Student: The target is antibiotic biosynthesis monooxygenase from Cupriavidus sp. SK-4: MGVNAMPGSGTVIMTTDLRIKENEEQAAIGILDALAASSRAEQGCVSYCYYRAKGDKATYFLLEKWEDKAAFARHRESAHLRSGLDALAALWELPPAFKAWIEA

The starting antibody Fv, numbered sequentially along its heavy (H:) and light (L:) chains, is: VH: QVQLQESGPGLVKPSQTLSLSCTVSGGSINDFLVDESWIRQYPGKGLEWIGYIFYKGFTLYNPSLKSRITISQHTSENQFSLKLNSVTVADTAVYYCARWPLGPLDEDPQHIWGQGTMVTVSS VL: QSVLTQPPSASGSPGQSVTISCTGTSSDVIGDSEVSWYQHHPGKAPKLIISEDSDRPSGVPDRFSGSKSGNTASLTVSGLQAEDEAEYYCSSLDERRRYVFGGGTKLTVL

Modelled complex:
Amino acid sequence: MGVNAMPGSGTVIMTTDLRIKENEEQAAIGILDALAASSRAEQGCVSYCYYRAKGDKATYFLLEKWEDKAAFARHRESAHLRSGLDALAALWELPPAFKAWIEA
Amino acid sequence: QVQLQESGPGLVKPSQTLSLSCTVSGGSINDFLVDESWIRQYPGKGLEWIGYIFYKGFTLYNPSLKSRITISQHTSENQFSLKLNSVTVADTAVYYCARWPLGPLDEDPQHIWGQGTMVTVSS
Amino acid sequence: QSVLTQPPSASGSPGQSVTISCTGTSSDVIGDSEVSWYQHHPGKAPKLIISEDSDRPSGVPDRFSGSKSGNTASLTVSGLQAEDEAEYYCSSLDERRRYVFGGGTKLTVL
């Protein structure tokens, strides 16, 4: 197993834009709440939040931060992420758009 | 490690349906980290994106072709397919399947393409 | 007509630098989206050489570089070599998450 990981340089910051079908917003919020709660409980999750666009009930923005790539990789393979995505897939107006970020 | 292989007829008559399959090995087609696309290139022209299929069967198509396109997943064969209806000689092209990561999630992104298959539309 | 415009051809001598432009018909396609560049040798599958505007995948020489300014993305190939003779395509996503390709640039090494 590796030691001396570079926490600041290995930190994963990801955002996700979601567009939800009209009238499915309450269902999407329920799914996102559960997904966020389970994701925050994972070892290596620094933060996991989502927001709704002001003035637009269908547009959501997720902001995730993970200690390192290994933590993010475990999250990507988790049962709760798969379950959340399975449930959200019926509600998408557009596919999710993912973006990776680095500290400025 | 992941490989893609196109299969289908090399010759199709005008007004018929072109049907192509793409077999994925070394990875699963129902993966929310990737999409699977069809792209084509007519001789002497550039690349044209046809459409993709994404997790749980979500599809998007090139608007110029969308009335004629169907892209489907076939999970038991680990394949995805393209049907293009009512073909003309303008549909003669090399057809590629591709598997691309969604967004910039990897330091070393893998944009996997098949080798391409030539399809000629001729009487 | 492509929503991404590239020059149809470019050329340079071995050792020189060539820049290939990719300009969107609207600011949403280049300015708001990540640009990829593909190298395509006839008879082979296209190969990704730049992703996320400027990132080089593993195995791509550092003489390939990408940049973006406003609604124009640029691919620069420095230290031209004979094997760089190929077609080059830019690509991005439109506002509806559909892929778009530029018309392609044929690069000739003289």
């Amino acid at each position: 197993m590796g030691v001396n990981a570079m926490p600041g340089s290995g930190t994963v910051i990801m955002t996700t834009d979601l567009r939800i079908k009209e009238n499915e917003e309450q269902a999407a919020i329920g799914i996102l709440d559960a997904l966020a709660a389970s994701s925050r409980a994972e070892q290596g999750c620094v933060s996991y939040c989502y927001y709704r666009a002001k003035g637009d009930k269908a547009t959501y923005f997720l902001l995730e931060k993970w200690e390192d790539k290994a933590a993010f990789a475990r999250h990507r393979e988790s049962a709760h992420l798969r379950s959340g995505l399975d449930a959200l897939a019926a509600l998408w107006e557009l596919p999710p758009a993912f973006k990776a970020w680095i500290e400025a | 490690q992941v490989q893609l292989q196109e299969s289908g007829p090399g010759l199709v008559k005008p007004s018929q349906t072109l049907s192509l399959s793409c077999t994925v090995s070394g990875g699963s087609i129902n993966d929310f980290l990737v999409d699977e696309s069809w792209i084509r290139q007519y001789p002497g022209k550039g690349l044209e994106w046809i459409g993709y299929i994404f997790y749980k069967g979500f599809t998007l198509y090139n608007p110029s072709l969308k009335s004629r396109i169907t892209i489907s997943q076939h999970t038991s064969e680990n394949q995805f397919s393209l049907k293009l209806n009512s073909v003309t000689v303008a549909d003669t092209a090399v057809y590629y399947c591709a598997r691309w990561p969604l967004g910039p999630l990897d330091e070393d992104p893998q944009h996997i393409w098949g080798q391409g298959t030539m399809v000629t539309v001729s009487s | 007509q492509s929503v991404l415009t590239q020059p149809p051809s470019a050329s340079g001598s071995p050792g020189q630098s060539v820049t290939i432009s990719c300009t969107g018909t609207s600011s949403d396609v280049i300015g708001d989206s990540e640009v990829s560049w593909y190298q395509h040798h006839p008879g082979k599958a296209p190969k990704l050489i730049i992703s996320e505007d400027s990132d080089r995948p593993s195995g791509v020489p550092d003489r390939f570089s990408g940049s973006k300014s406003g609604n124009t993305a640029s691919l620069t190939v420095s230290g031209l070599q004979a094997e760089d003779e190929a077609e080059y395509y830019c690509s991005s996503l439109d506002e509806r998450r559909r892929y778009v390709f530029g018309g392609g640039t044929k690069l000739t090494v003289l």

Tutor: The structures and the changes in binding are all computed, not measured.

Student: How does predicted affinity change with H:L102R/H:G103I?

Tutor: It rises, and this variant becomes the incumbent. In CDR-H3, H:L102 rests against target F98. Arginine keeps that contact, reaches target P95 and hydrogen-bonds to the backbone of P96. H:G103 only grazes target F98, whereas isoleucine lies against both F72 and F98. The added hydrogen bond and nonpolar packing could each help, but their contributions cannot be separated here.

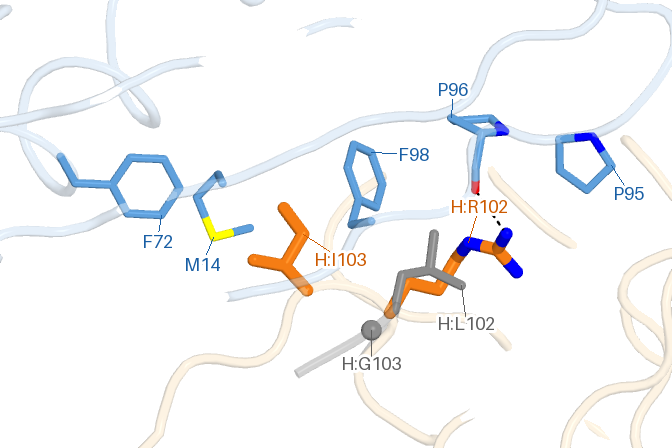
H:L102R/H:G103I near target F72, P95, P96 and F98, with old side chains gray, new ones orange and target residues blue. In every panel, a dashed line is a polar contact in that particular model; the description keeps to bonds found in a majority of the models.

Student: How does L:E34Q alter the interaction with the target?

Tutor: The modelled interaction is essentially unaltered, so the incumbent stays. This CDR-L1 glutamate hardly reaches target K99. Glutamine settles against it, and H:L105 picks up target R76, but the extra contact brings no evident benefit.

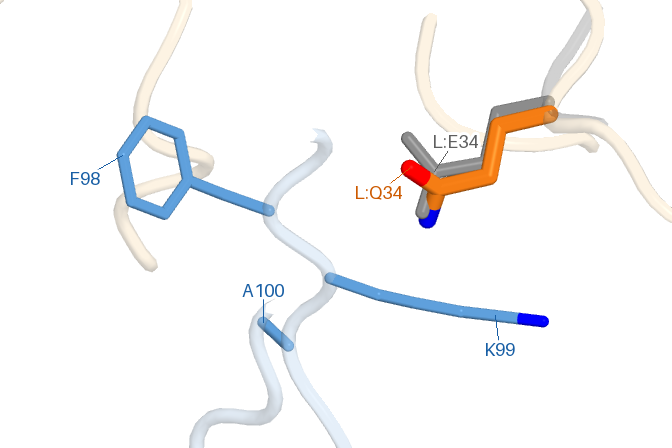
L:E34Q beside target F98, K99 and A100.

Student: What would you expect H:L60D/L:E34N to do to binding strength?

Tutor: Probably nothing, and neither mutation is kept. H:L60 in CDR-H2 touches target P95, while aspartate finds no lasting partner. Asparagine at L:34 gives up a marginal contact with target K99, and L:R97 also leaves target P95. These contacts appear dispensable.

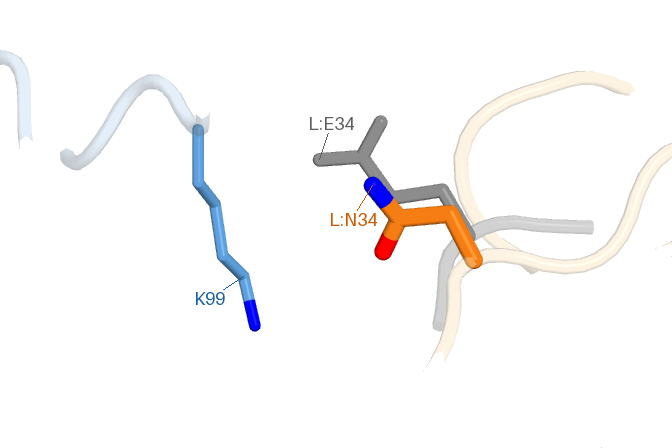
L:E34N shown with target K99.

Student: What happens to predicted affinity with H:L33K?

Tutor: It holds steady, leaving the incumbent in place. The CDR-H1 leucine just brushes target R76. Lysine forms a salt bridge with target E77 but also approaches the positive R82, so attraction and repulsion may cancel. H:F32 and H:L105 gain some packing, while H:Y55 loses target L85.

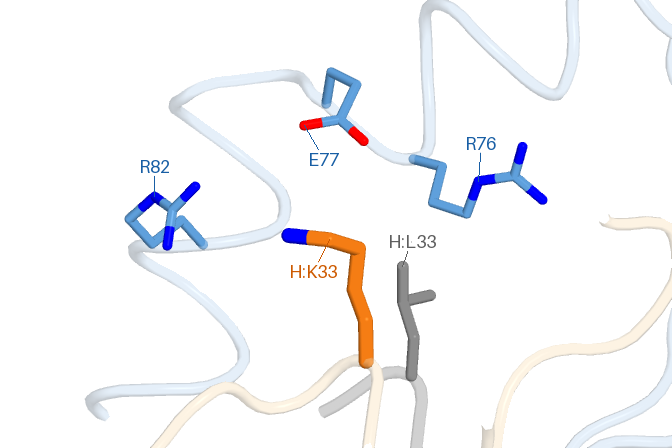
H:L33K among target R76, E77 and R82.

Student: What does H:Y55F do to the interaction?

Tutor: The predicted interaction is diminished, so tyrosine stays. H:Y55 in CDR-H2 lies against target L85 and D86 and hydrogen-bonds to D86. Phenylalanine preserves the packing but lacks the hydroxyl, which points to that hydrogen bond as a useful one.

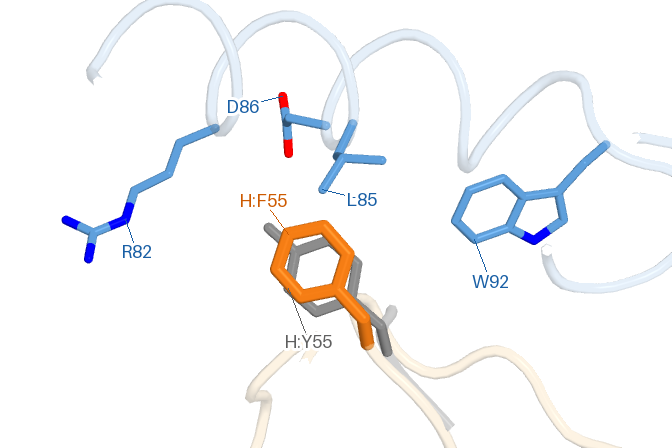
H:Y55F beside target L85 and D86.

Student: Would you expect H:F32Y/H:Y55A to change binding strength?

Tutor: I would expect weaker binding, so the incumbent stands. H:F32 in CDR-H1 contacts target L81 and L85; tyrosine shifts to R82, L85 and D86, hydrogen-bonding to the last. Alanine at H:55 touches only target W92, surrendering L85 and the bond to D86. H:F54 also loses target P95, and H:K56 loses target A89. Reaching the aspartate from another position apparently cannot make up for these losses.

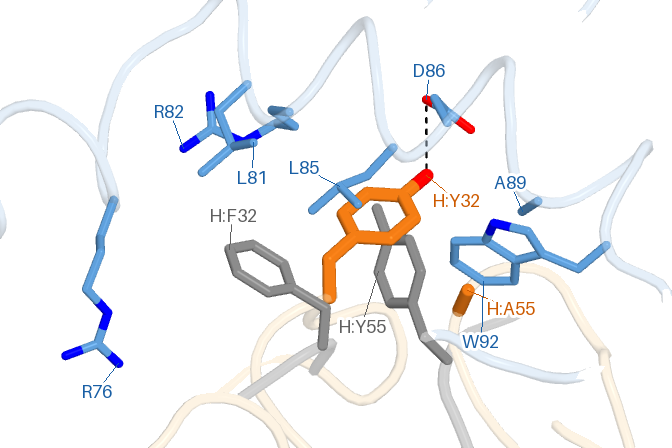
H:F32Y/H:Y55A with target L81, R82, L85, D86 and W92.

Student: Describe the change in predicted affinity from H:F54L/H:F58S.

Tutor: Predicted affinity falls, and the pair is discarded. In CDR-H2, H:F54 covers target W92, P95 and P96, while H:F58 covers target L94 and P95. Leucine retains only P95, and serine makes no stable contact. Other contacts rearrange too, but a likely explanation is that this proline-rich loop suits broad aromatic faces. Either mutation, or both, could be responsible.

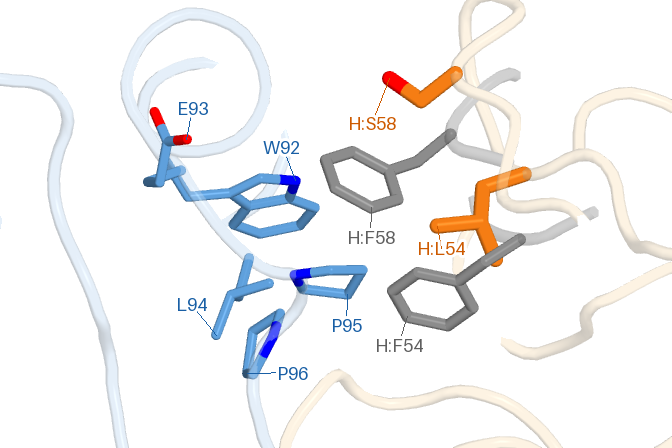
H:F54L/H:F58S along the target loop from W92 to P96.

Student: How is the interaction affected by H:Y55R/L:R97T?

Tutor: It is greatly diminished in the prediction, so the incumbent remains. Arginine at H:55 trades tyrosine's packing and hydrogen bond for a salt bridge with target D86. In CDR-L3, L:R97 spans target L94, P95 and A97, but threonine reaches only L94. Even with another new salt bridge, from L:R96 to target D17, charge pairing seems a poor replacement for the close fit lost at these two sites.

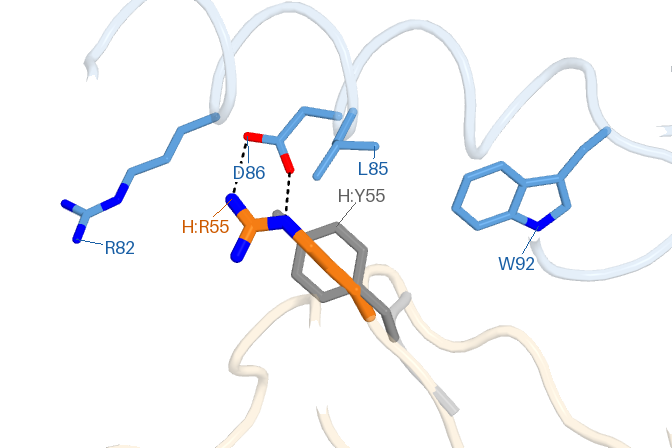
H:Y55R near target R82, L85, D86 and W92.

Student: What, if anything, should H:F32W do to binding?

Tutor: It is expected to strengthen it, making this the new incumbent. Tryptophan keeps phenylalanine's contacts with target L81 and L85 and extends to R76 and F98. H:L105 also gains target R76. The larger ring probably fills more of the mostly nonpolar space between the target's helical residues and its strand.

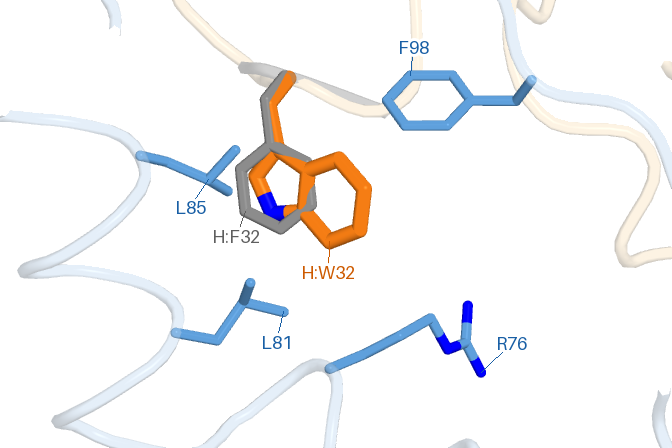
H:F32W among target R76, L81, L85 and F98.

Student: Where does predicted affinity go with H:F54Y/H:R102L?

Tutor: It stays about level, and the variant is not adopted. Tyrosine at H:54 covers target W92, P95 and P96 just as phenylalanine does. Leucine at H:102 keeps target F98 but forfeits P95 and the backbone bond to P96, while neighbouring contacts shift. The mutations may both be neutral, or they may offset each other.

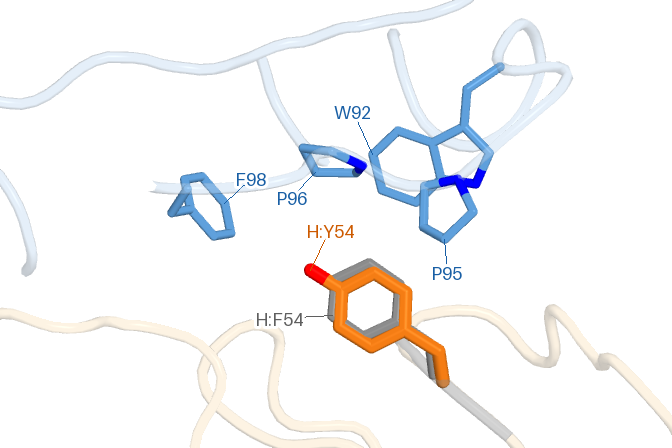
H:F54Y beside target W92, P95, P96 and F98.

Student: How does H:F54L/L:R96W alter the interaction?

Tutor: The computed interaction is diminished, so neither mutation carries forward. Leucine at H:54 again loses target W92 and P96. L:R96 forms a salt bridge with target E93 and leans on L94, whereas tryptophan merely skims L94. H:W32 also moves from target R76, L81 and F98 toward D86, A89 and W92. Both variants containing H:F54L fare worse, which suggests the ring matters, though neither isolates it.

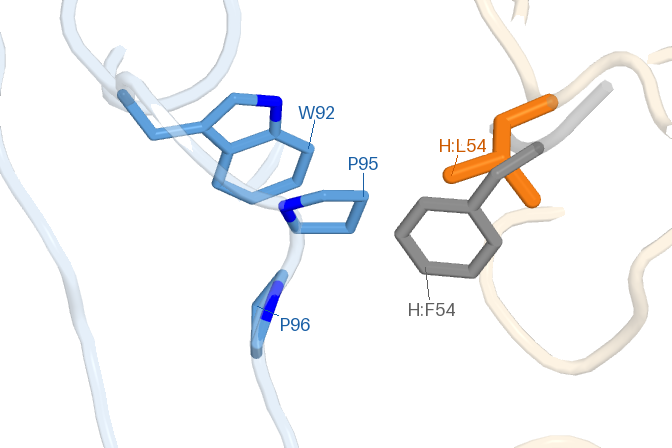
H:F54L with target W92, P95 and P96.

Student: What would you expect of binding with H:F54Y/L:E34G?

Tutor: It is predicted to strengthen, and both mutations join the incumbent. The contacts do not explain why. Tyrosine keeps the same target partners, W92, P95 and P96. Glycine drops the contact that L:E34 by now makes with target K99, and H:L105 loses target R76. A benefit from tyrosine, masked earlier by H:R102L, is possible, but so is a contribution from glycine.

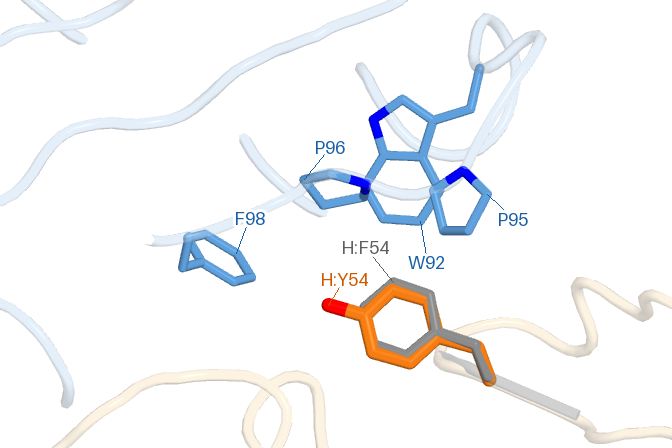
H:F54Y next to target W92, P95 and P96.

Student: How does predicted affinity respond to H:Y54W/H:K56P?

Tutor: It falls sharply, and the incumbent is retained. Tryptophan at H:54 exchanges target P95 for F98. Proline at H:56 still touches target D86 and A89 but cannot form lysine's salt bridge with D86. Nearby, H:Y52, H:Y55 and H:F58 lose packing against target P95, D86 and E93, respectively. A bulkier ring and a constrained backbone may together unsettle CDR-H2.

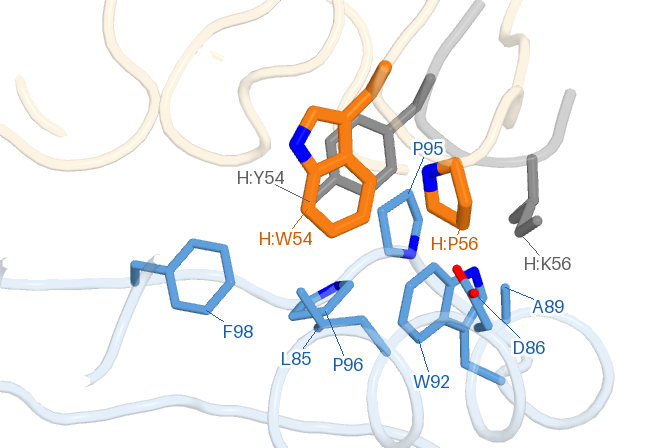
H:Y54W/H:K56P with target D86, A89, W92, P95, P96 and F98.

Student: What is the effect of H:K56R/H:D106W on the interaction?

Tutor: The modelled interaction is much the same, so the incumbent holds. Arginine at H:56 keeps target A89 but loses D86 and its salt bridge. In CDR-H3, H:D106 pairs with target K69; tryptophan instead spreads over target V12, K69, F72 and A100. The broader packing may compensate for the lost charge pairs.

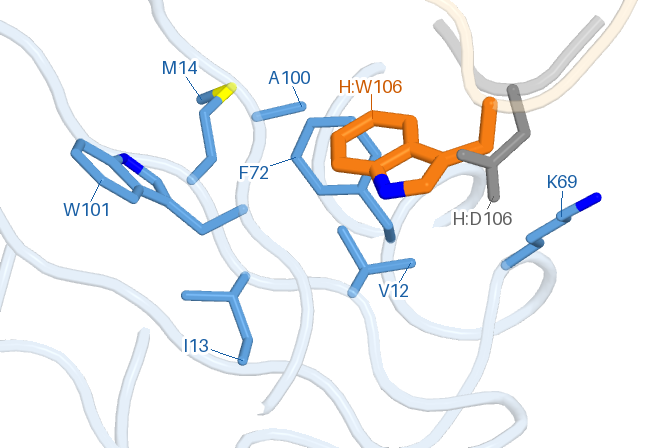
H:D106W among target V12, K69, F72 and A100.

Student: What would H:Y54W/L:E95L be expected to do to binding?

Tutor: Probably weaken it, so the variant is set aside. L:E95 in CDR-L3 scarcely meets target L94, and the same goes for leucine. Tryptophan at H:54 keeps target W92, P95 and P96, yet H:Y52 again loses target P95 and H:F58 loses target E93. Those losses recur in both H:Y54W variants, hinting that the larger ring crowds its neighbours.

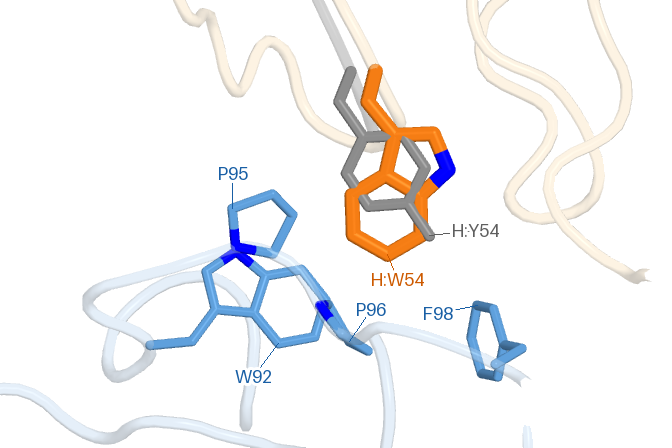
H:Y54W beside target W92, P95, P96 and F98.

Student: Which design comes out best overall?

Tutor: The one carrying H:F32W/H:F54Y/H:L102R/H:G103I/L:E34G. It is predicted to bind far better than the starting antibody, with a confidently modelled interface. Its sequence is: VH: QVQLQESGPGLVKPSQTLSLSCTVSGGSINDWLVDESWIRQYPGKGLEWIGYIYYKGFTLYNPSLKSRITISQHTSENQFSLKLNSVTVADTAVYYCARWPRIPLDEDPQHIWGQGTMVTVSS VL: QSVLTQPPSASGSPGQSVTISCTGTSSDVIGDSGVSWYQHHPGKAPKLIISEDSDRPSGVPDRFSGSKSGNTASLTVSGLQAEDEAEYYCSSLDERRRYVFGGGTKLTVL

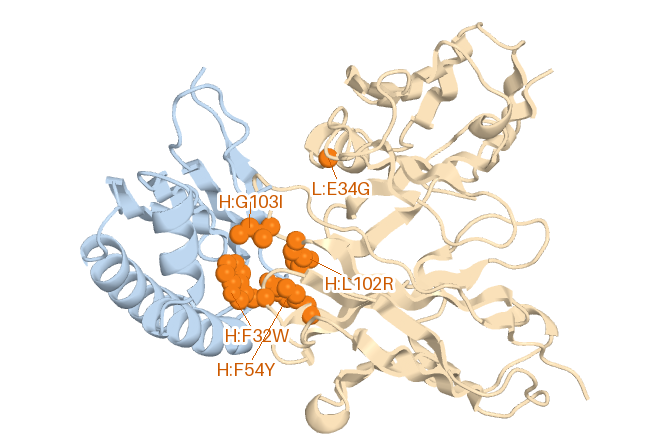
The final complex, with the target pale blue, the binder pale orange and side chains that differ from the start as orange spheres.

Student: What does this target want from a binder?

Tutor: The predictions favor well-fitted aromatic packing supported by specific hydrogen bonds. The clearest evidence, from single mutations, is for tryptophan at H:32, spanning target L81, L85 and F98, and tyrosine at H:55, bonding to target D86.

Paired mutations support, less directly, tyrosine or phenylalanine at H:54 and phenylalanine at H:58 against the target's W92 to P96 loop. They also favor H:R102 with H:I103, combining a backbone hydrogen bond with nonpolar bulk around target F98, and keeping L:R96 and L:R97 along target E93 to A97. H:33 and H:60 appear more tolerant.

The predictions argue against removing the H:55 hydroxyl and, more tentatively, against leucine or tryptophan at H:54 or proline at H:56. They give no support to trading close packing for a new salt bridge.